Interviewer: The target is a MoaD/ThiS family protein from a Planctomycetaceae bacterium.

Target sequence: MANVTFHLEAQLRHLAQADQTTLELPEGASLIEGLQQLASKQPELAKYLVDADNNVQRSLLIVLNNQPVVPSDAAKHALNDGAEVVLLPPISGG

Starting nanobody, numbered sequentially along the chain: QVQLQESGGGLVQAGGSLRLSCAASGSIGSTDLDGWYRQAPGKQRELVAHSFGGIYIKYADSVKGRFTISRDNAKNTVYLQMNSLKPEDTAVYYCNALFLDENDDLVEYWGQGTQVTVSS

Modelled complex:
């Protein structure tokens, strides 16, 4: 099992009423699997994390271990023990 | 299409300062996740700083206290203020930003890089 910390920023922090949460995931779980598990465990976040097809929301900002990851690449990244995932909703400013 | 244009690099003596700029043009939407990376000869590209709207700010340990990332929203420009420069800071510095494309897909953009050379 790997312990993965999700840091919830901006609106996500308010919705969760917390600035982080830690999930225990199977070794080798991908970032998309981690986001799907987080969405299942915290339904108040779900629509910001995944879409109706359980794919990562296209506009979710993700920083995995100090590296930005676009949603379309989430399946390509493994979550190792101690991984830090920062999640931010886009700031729409027009 | 979004274009990122870096400026402000150059040669400076150790202990000196430089301010890098990264101007975004052609923006269709707006995300405030901006960053600076650097790559020295023979090394992998490494994070220098990330900023999300000034709320989330992360610096590499090697630059904490010396470098400051900031943004001027009126100019759509991200800055990296680099103080107390050391020869170890010599690298090509790249700006990075994430923007929504025409299909609302989040896309990562990179500048072409600007050389910073710090002489002893």

Designer: Every structure and binding outcome here is computed, and none is measured.

Interviewer: What does D32S/L33I in the nanobody's CDR1 do?

Designer: Predicted binding is reduced. Originally D32 grazes target I91, while L33 lies at the edge of target L61 and V63. The variant has no reliable pose, and such light contacts don't explain why.

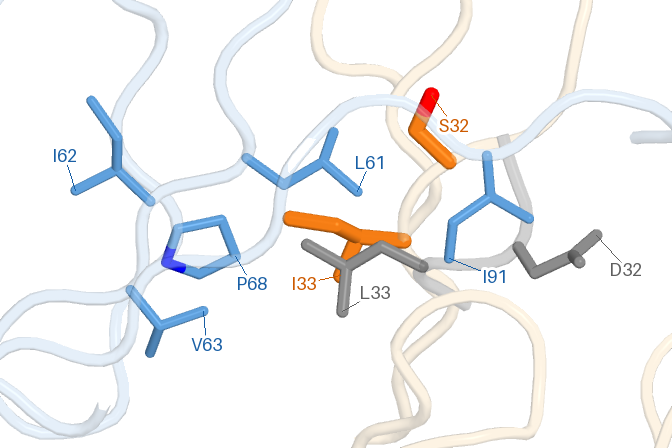
D32S/L33I near target L61, V63 and I91, with old side chains gray, new ones orange and target residues blue. Here and below, any dashes link polar atoms that lie close in one sampled model; the text counts only contacts that most of the models share.

Interviewer: And Y56F/D105K?

Designer: That is a large predicted loss, with no dependable pose. In CDR2, Y56 rests on target V86 and L88; in CDR3, D105 forms a salt bridge with target R58. Lysine facing arginine probably brings repulsion, though the missing tyrosine hydroxyl could also matter.

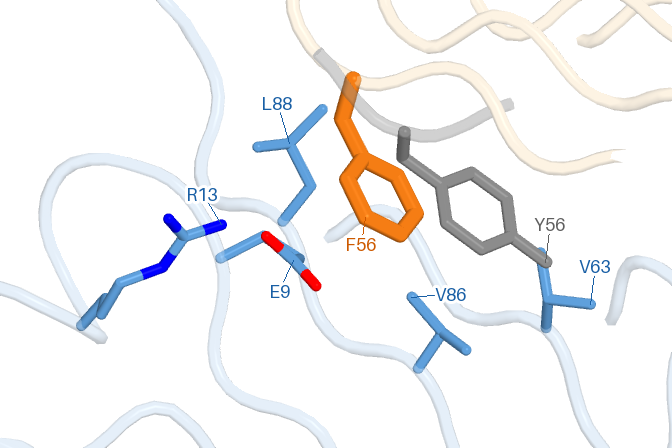
Y56F beside target E9, V86 and L88.

Interviewer: What about F52K/N96W/L98V?

Designer: It is predicted to destabilize the complex greatly, leaving the pose uncertain. F52 originally covers target L61, L88, P89 and I91, L98 meets target L61 and P68, and N96 skims that proline. Lysine may suit the nonpolar patch poorly, or tryptophan may crowd its site.

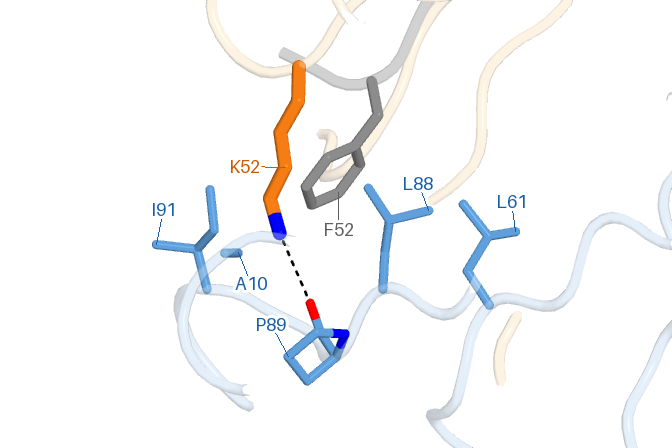
F52K with target L61, L88, P89 and I91.

Interviewer: How does H50M/L106F fare?

Designer: Predicted binding is essentially unchanged, so the parent sequence stays. M50 touches target V63 and N66 as histidine does. F106 keeps leucine's contacts with target S59, L61 and P71 and adds L60 and V70, but loses the backbone hydrogen bond to target R58. These changes may offset each other.

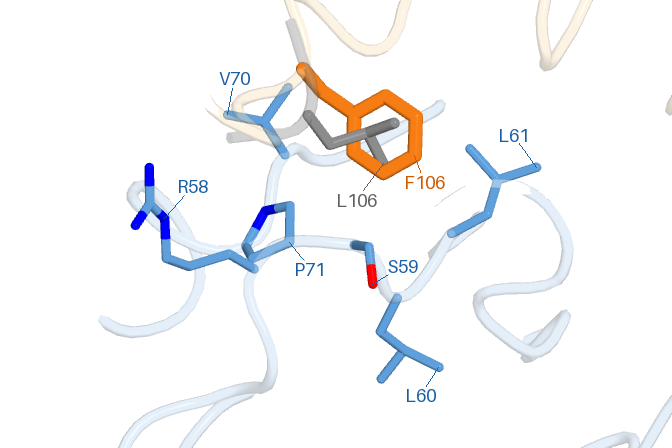
L106F among target R58, S59, L61, V70 and P71.

Interviewer: And L98M/L106G?

Designer: The pair is computed to be unfavorable, and no trustworthy pose emerges. Glycine removes the side chain lying against target S59, L61 and P71 and loosens the backbone, a plausible cause. Methionine's effect near target L61 and P68 can't be separated from it.

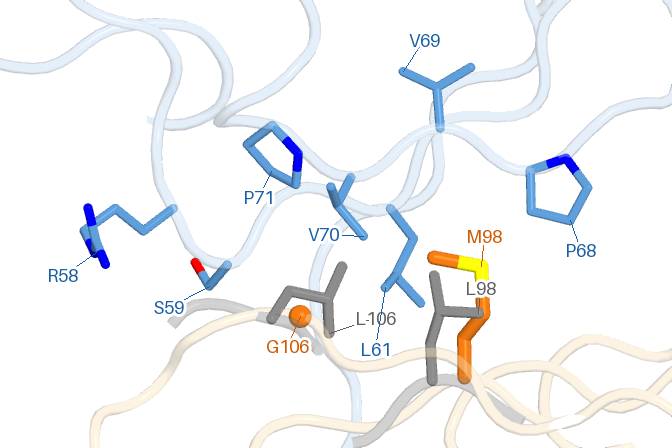
L98M/L106G near target S59, L61, P68 and P71.

Interviewer: What happens with D32M/L98V?

Designer: Predicted binding is improved, and this becomes the parent sequence. Where aspartate only brushes target I91, M32 packs against target P90. V98 retains target L61 and P68, although binder L106 loses its backbone bond to target R58. Trading a charge for a nonpolar chain may suit this proline-rich surface.

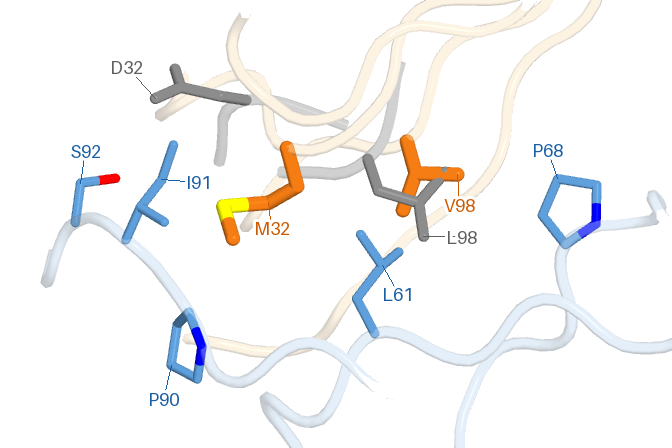
D32M/L98V with target L61, P68 and P90.

Interviewer: Next, F52L/Y56R?

Designer: A predicted gain, and both substitutions carry forward. Position 52 moves from target L61 and L88 to L61, V63 and V86. R56 keeps tyrosine's contacts with target E9 and V86, reaches H7, and forms a salt bridge with E9. Binder M32 now meets target L61 and L88, so both repacking and charge pairing may help.

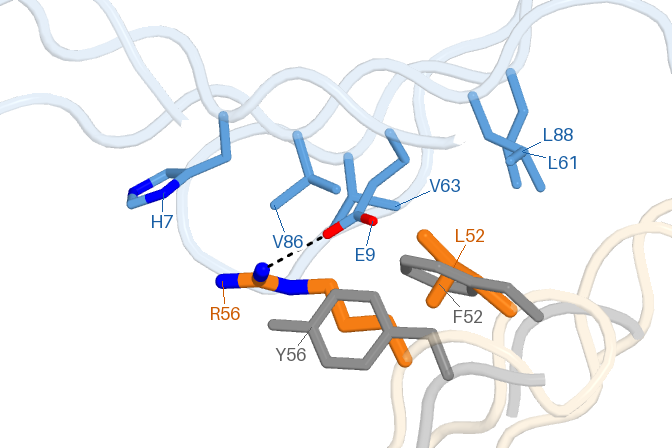
F52L/Y56R beside target H7, E9, L61, V63 and V86.

Interviewer: What does N103D/L106M do?

Designer: It leaves predicted binding about level and isn't adopted. Residue 103 bonds to target R58 through backbone either way. M106 covers target S59, L60, L61 and P71 like leucine, and regains the backbone bond to R58 without evident benefit.

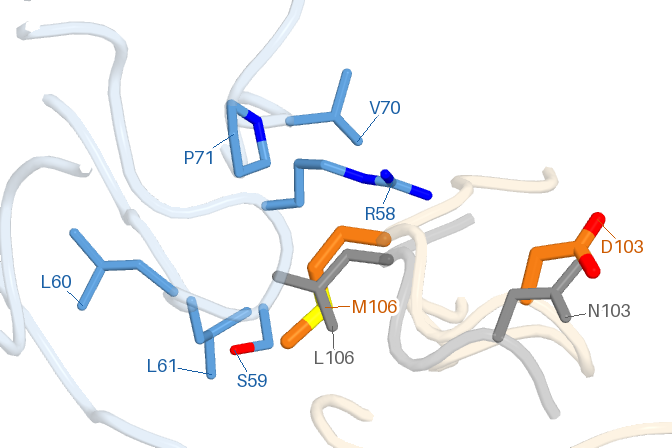
N103D/L106M around target R58, S59, L61 and P71.

Interviewer: And L52F/I55T?

Designer: Predicted binding is reduced. F52 touches the same target L61, V63 and V86 as leucine, while T55 gives up isoleucine's faint contact with target E9 and L88. Binder R56 also slips off target H7 and V86, suggesting that the ring or the threonine unsettles CDR2.

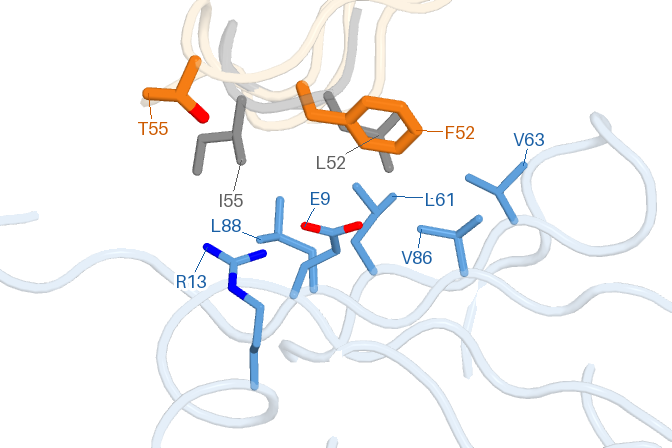
L52F/I55T near target E9, L61, V63, V86 and L88.

Interviewer: How about N96F/D104H?

Designer: That is computed to be strongly unfavorable. Before and after, position 96 hardly reaches target P68, and 104 only skims target R58 and S59. Elsewhere, binder V98 leaves target P68, and binder K58 loses its hydrogen bond to target N66. Bulk at 96 may shift its neighbors, and losing an acid near the target's arginine may add to the cost.

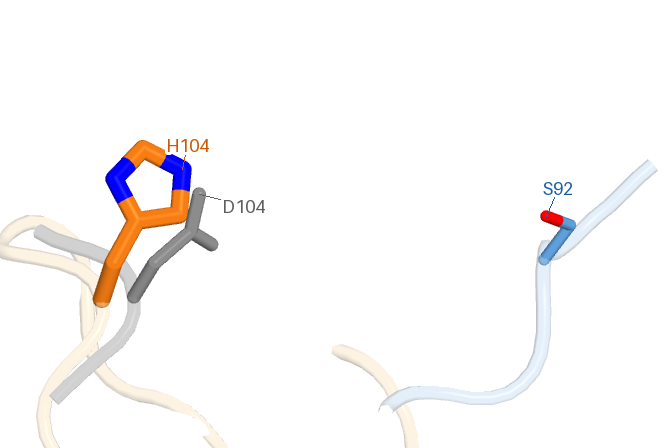
D104H with target S92.

Interviewer: What comes of S30E/L100R?

Designer: It is predicted to stabilize the complex and becomes the parent sequence. Position 30 has no lasting target contact in either form. L100 rests against target S59, whereas R100 just grazes S59, P90 and S92. The contacts don't account for the gain.

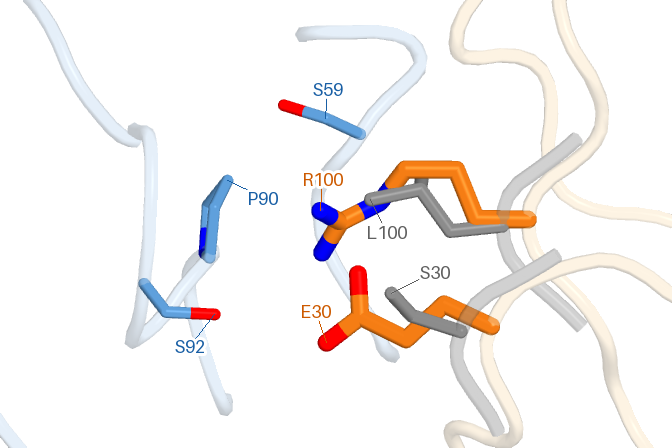
S30E/L100R near target S59, P90 and S92.

Interviewer: And R100L/V107W?

Designer: Predicted binding hardly moves, so the parent sequence stands. L100 sits more closely on target S59 and P90 than arginine, while W107 loses valine's slight touch on target V70. Binder E30 gains a hydrogen bond to target S92, but added contacts bring no clear advantage here.

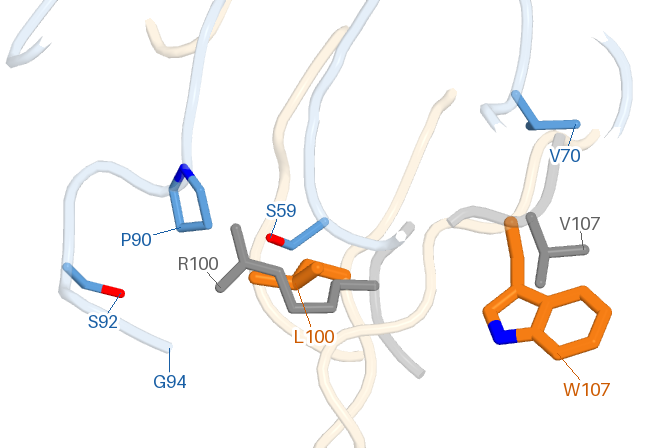
R100L/V107W with target S59, V70, P90 and S92.

Interviewer: What about D104G/L106M?

Designer: A predicted loss. M106 adds target L60 and V70 to leucine's contacts, while G104 loses a faint contact with target S59 and still grazes R58. Since L106M is tolerated in an earlier variant, I suspect the glycine, which removes a charge and makes the loop more flexible.

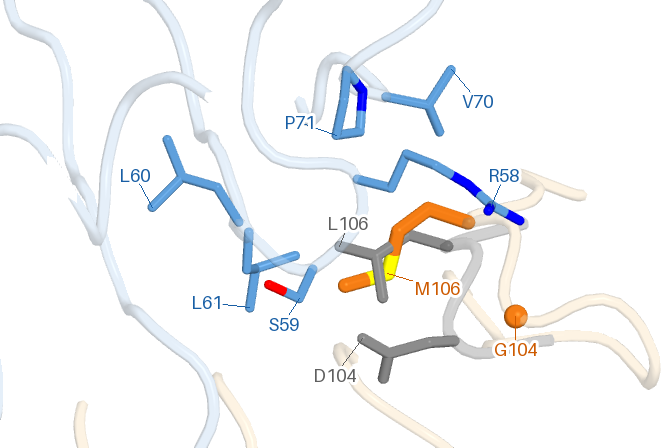
D104G/L106M beside target R58, S59, L60 and V70.

Interviewer: How does R56L/D105F/V107N fare?

Designer: Predicted binding is improved, and all three are kept. L56 still touches target E9 but gives up the salt bridge, along with target H7 and V86. F105 replaces the salt bridge to target R58 with packing, and N107, like valine, only brushes target V70. An aromatic ring can lie favorably along arginine, which may contribute, though no substitution is isolated.

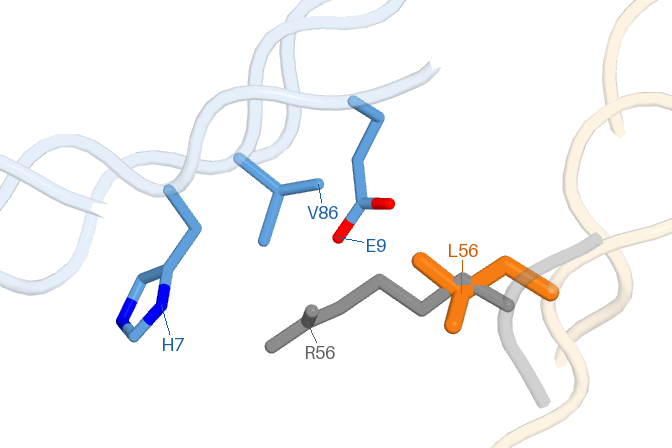
R56L near target H7, E9 and V86.

Interviewer: And L52Y/K58N?

Designer: This is predicted to destabilize the complex. Y52 adds target L88 to leucine's L61 and V63, but binder N58 scarcely reaches target N66, to which lysine makes a hydrogen bond. The shorter side chain may be responsible, or the renewed bulk at 52.

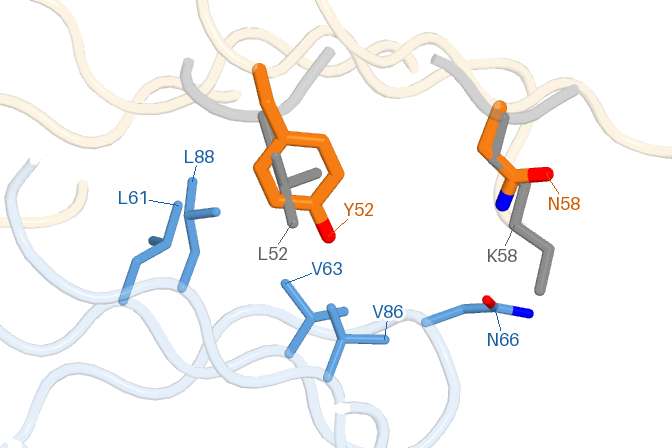
L52Y/K58N with target L61, V63, N66 and L88.

Interviewer: What does F105T/L106I do?

Designer: Predicted binding is sharply reduced. T105 still contacts target R58, with much less surface to offer than a ring. I106 keeps the backbone bond to R58 but trades target L61 and V70 for L60. Both new residues branch close to the backbone, which may fit this loop poorly.

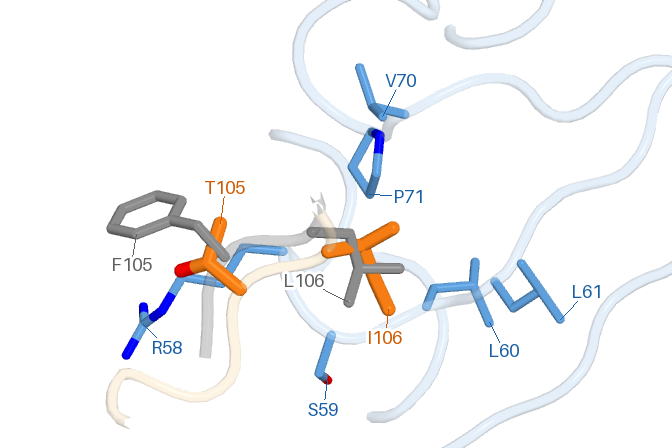
F105T/L106I among target R58, L60, L61 and V70.

Interviewer: Next, L52D/G53D?

Designer: The pair is computed to be favorable and joins the parent sequence. D52 abandons leucine's contacts with target L61 and V63 and only grazes L88; position 53 stays clear of the target. Meanwhile binder I55 and L56 settle onto target L88, and L56 onto V86 as well. The aspartates may reshape CDR2 so that those neighbors do the packing.

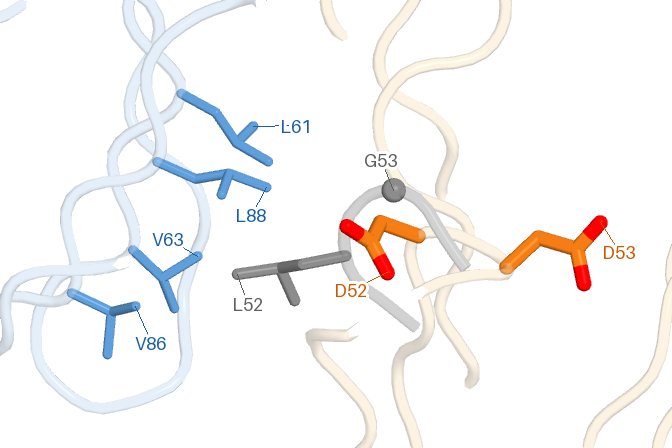
L52D/G53D near target L61, V63, V86 and L88.

Interviewer: And N96L/F105G?

Designer: A large predicted loss. L96 presses on target P68, which asparagine only skims, but G105 nearly loses touch with target R58, and binder I55 leaves target L88. Removing the ring is a likely cost, and a larger residue at 96 may be another.

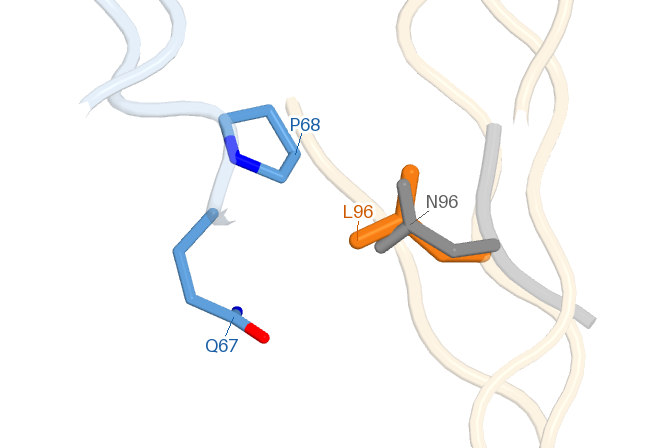
N96L beside target Q67 and P68.

Interviewer: Which design is best overall?

Designer: The L52D/G53D variant, with a confidently modelled interface and far better predicted binding than the start. It carries S30E/D32M/F52D/G53D/Y56L/L98V/L100R/D105F/V107N.

Its sequence: QVQLQESGGGLVQAGGSLRLSCAASGSIGETMLDGWYRQAPGKQRELVAHSDDGILIKYADSVKGRFTISRDNAKNTVYLQMNSLKPEDTAVYYCNAVFRDENDFLNEYWGQGTQVTVSS

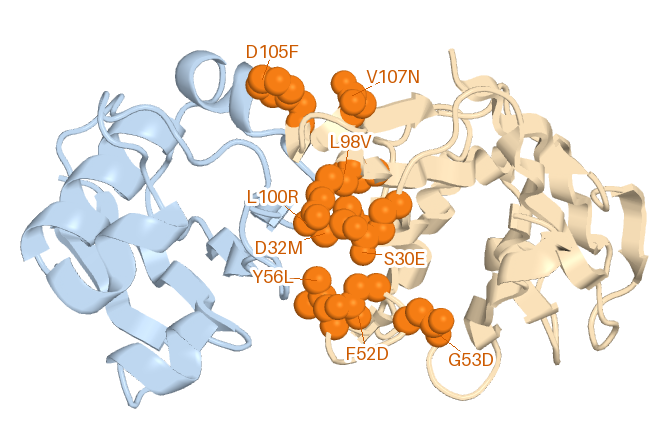
The final complex, target pale blue and binder pale orange, with side chains that differ from the start as orange spheres.

Interviewer: What does this target want from a binder?

Designer: The predictions favor nonpolar cover over the target's strands and neighboring loop: binder L33 on L61 and P68, V98 on P68, H50 on V63, I55 on L88, and L56 on V86 and L88. Target N66 is held by binder L47 and by hydrogen bonds from binder Y37 and K58.

Around target R58, they favor backbone-mediated hydrogen bonds from binder 103 and 106, aspartate at 104 and an aromatic ring at 105. Binder 106 suits leucine, lying across target S59, L61, V70 and P71; methionine or phenylalanine can be tolerated. Neither salt bridge, to target E9 or R58, appears essential.

The predictions disfavor variants with large nonpolar residues at binder 96, glycine at 104 through 106, lysine or threonine at 105, isoleucine at 106, or a ring restored at 52. Every substitution comes with others, so these preferences remain inferences.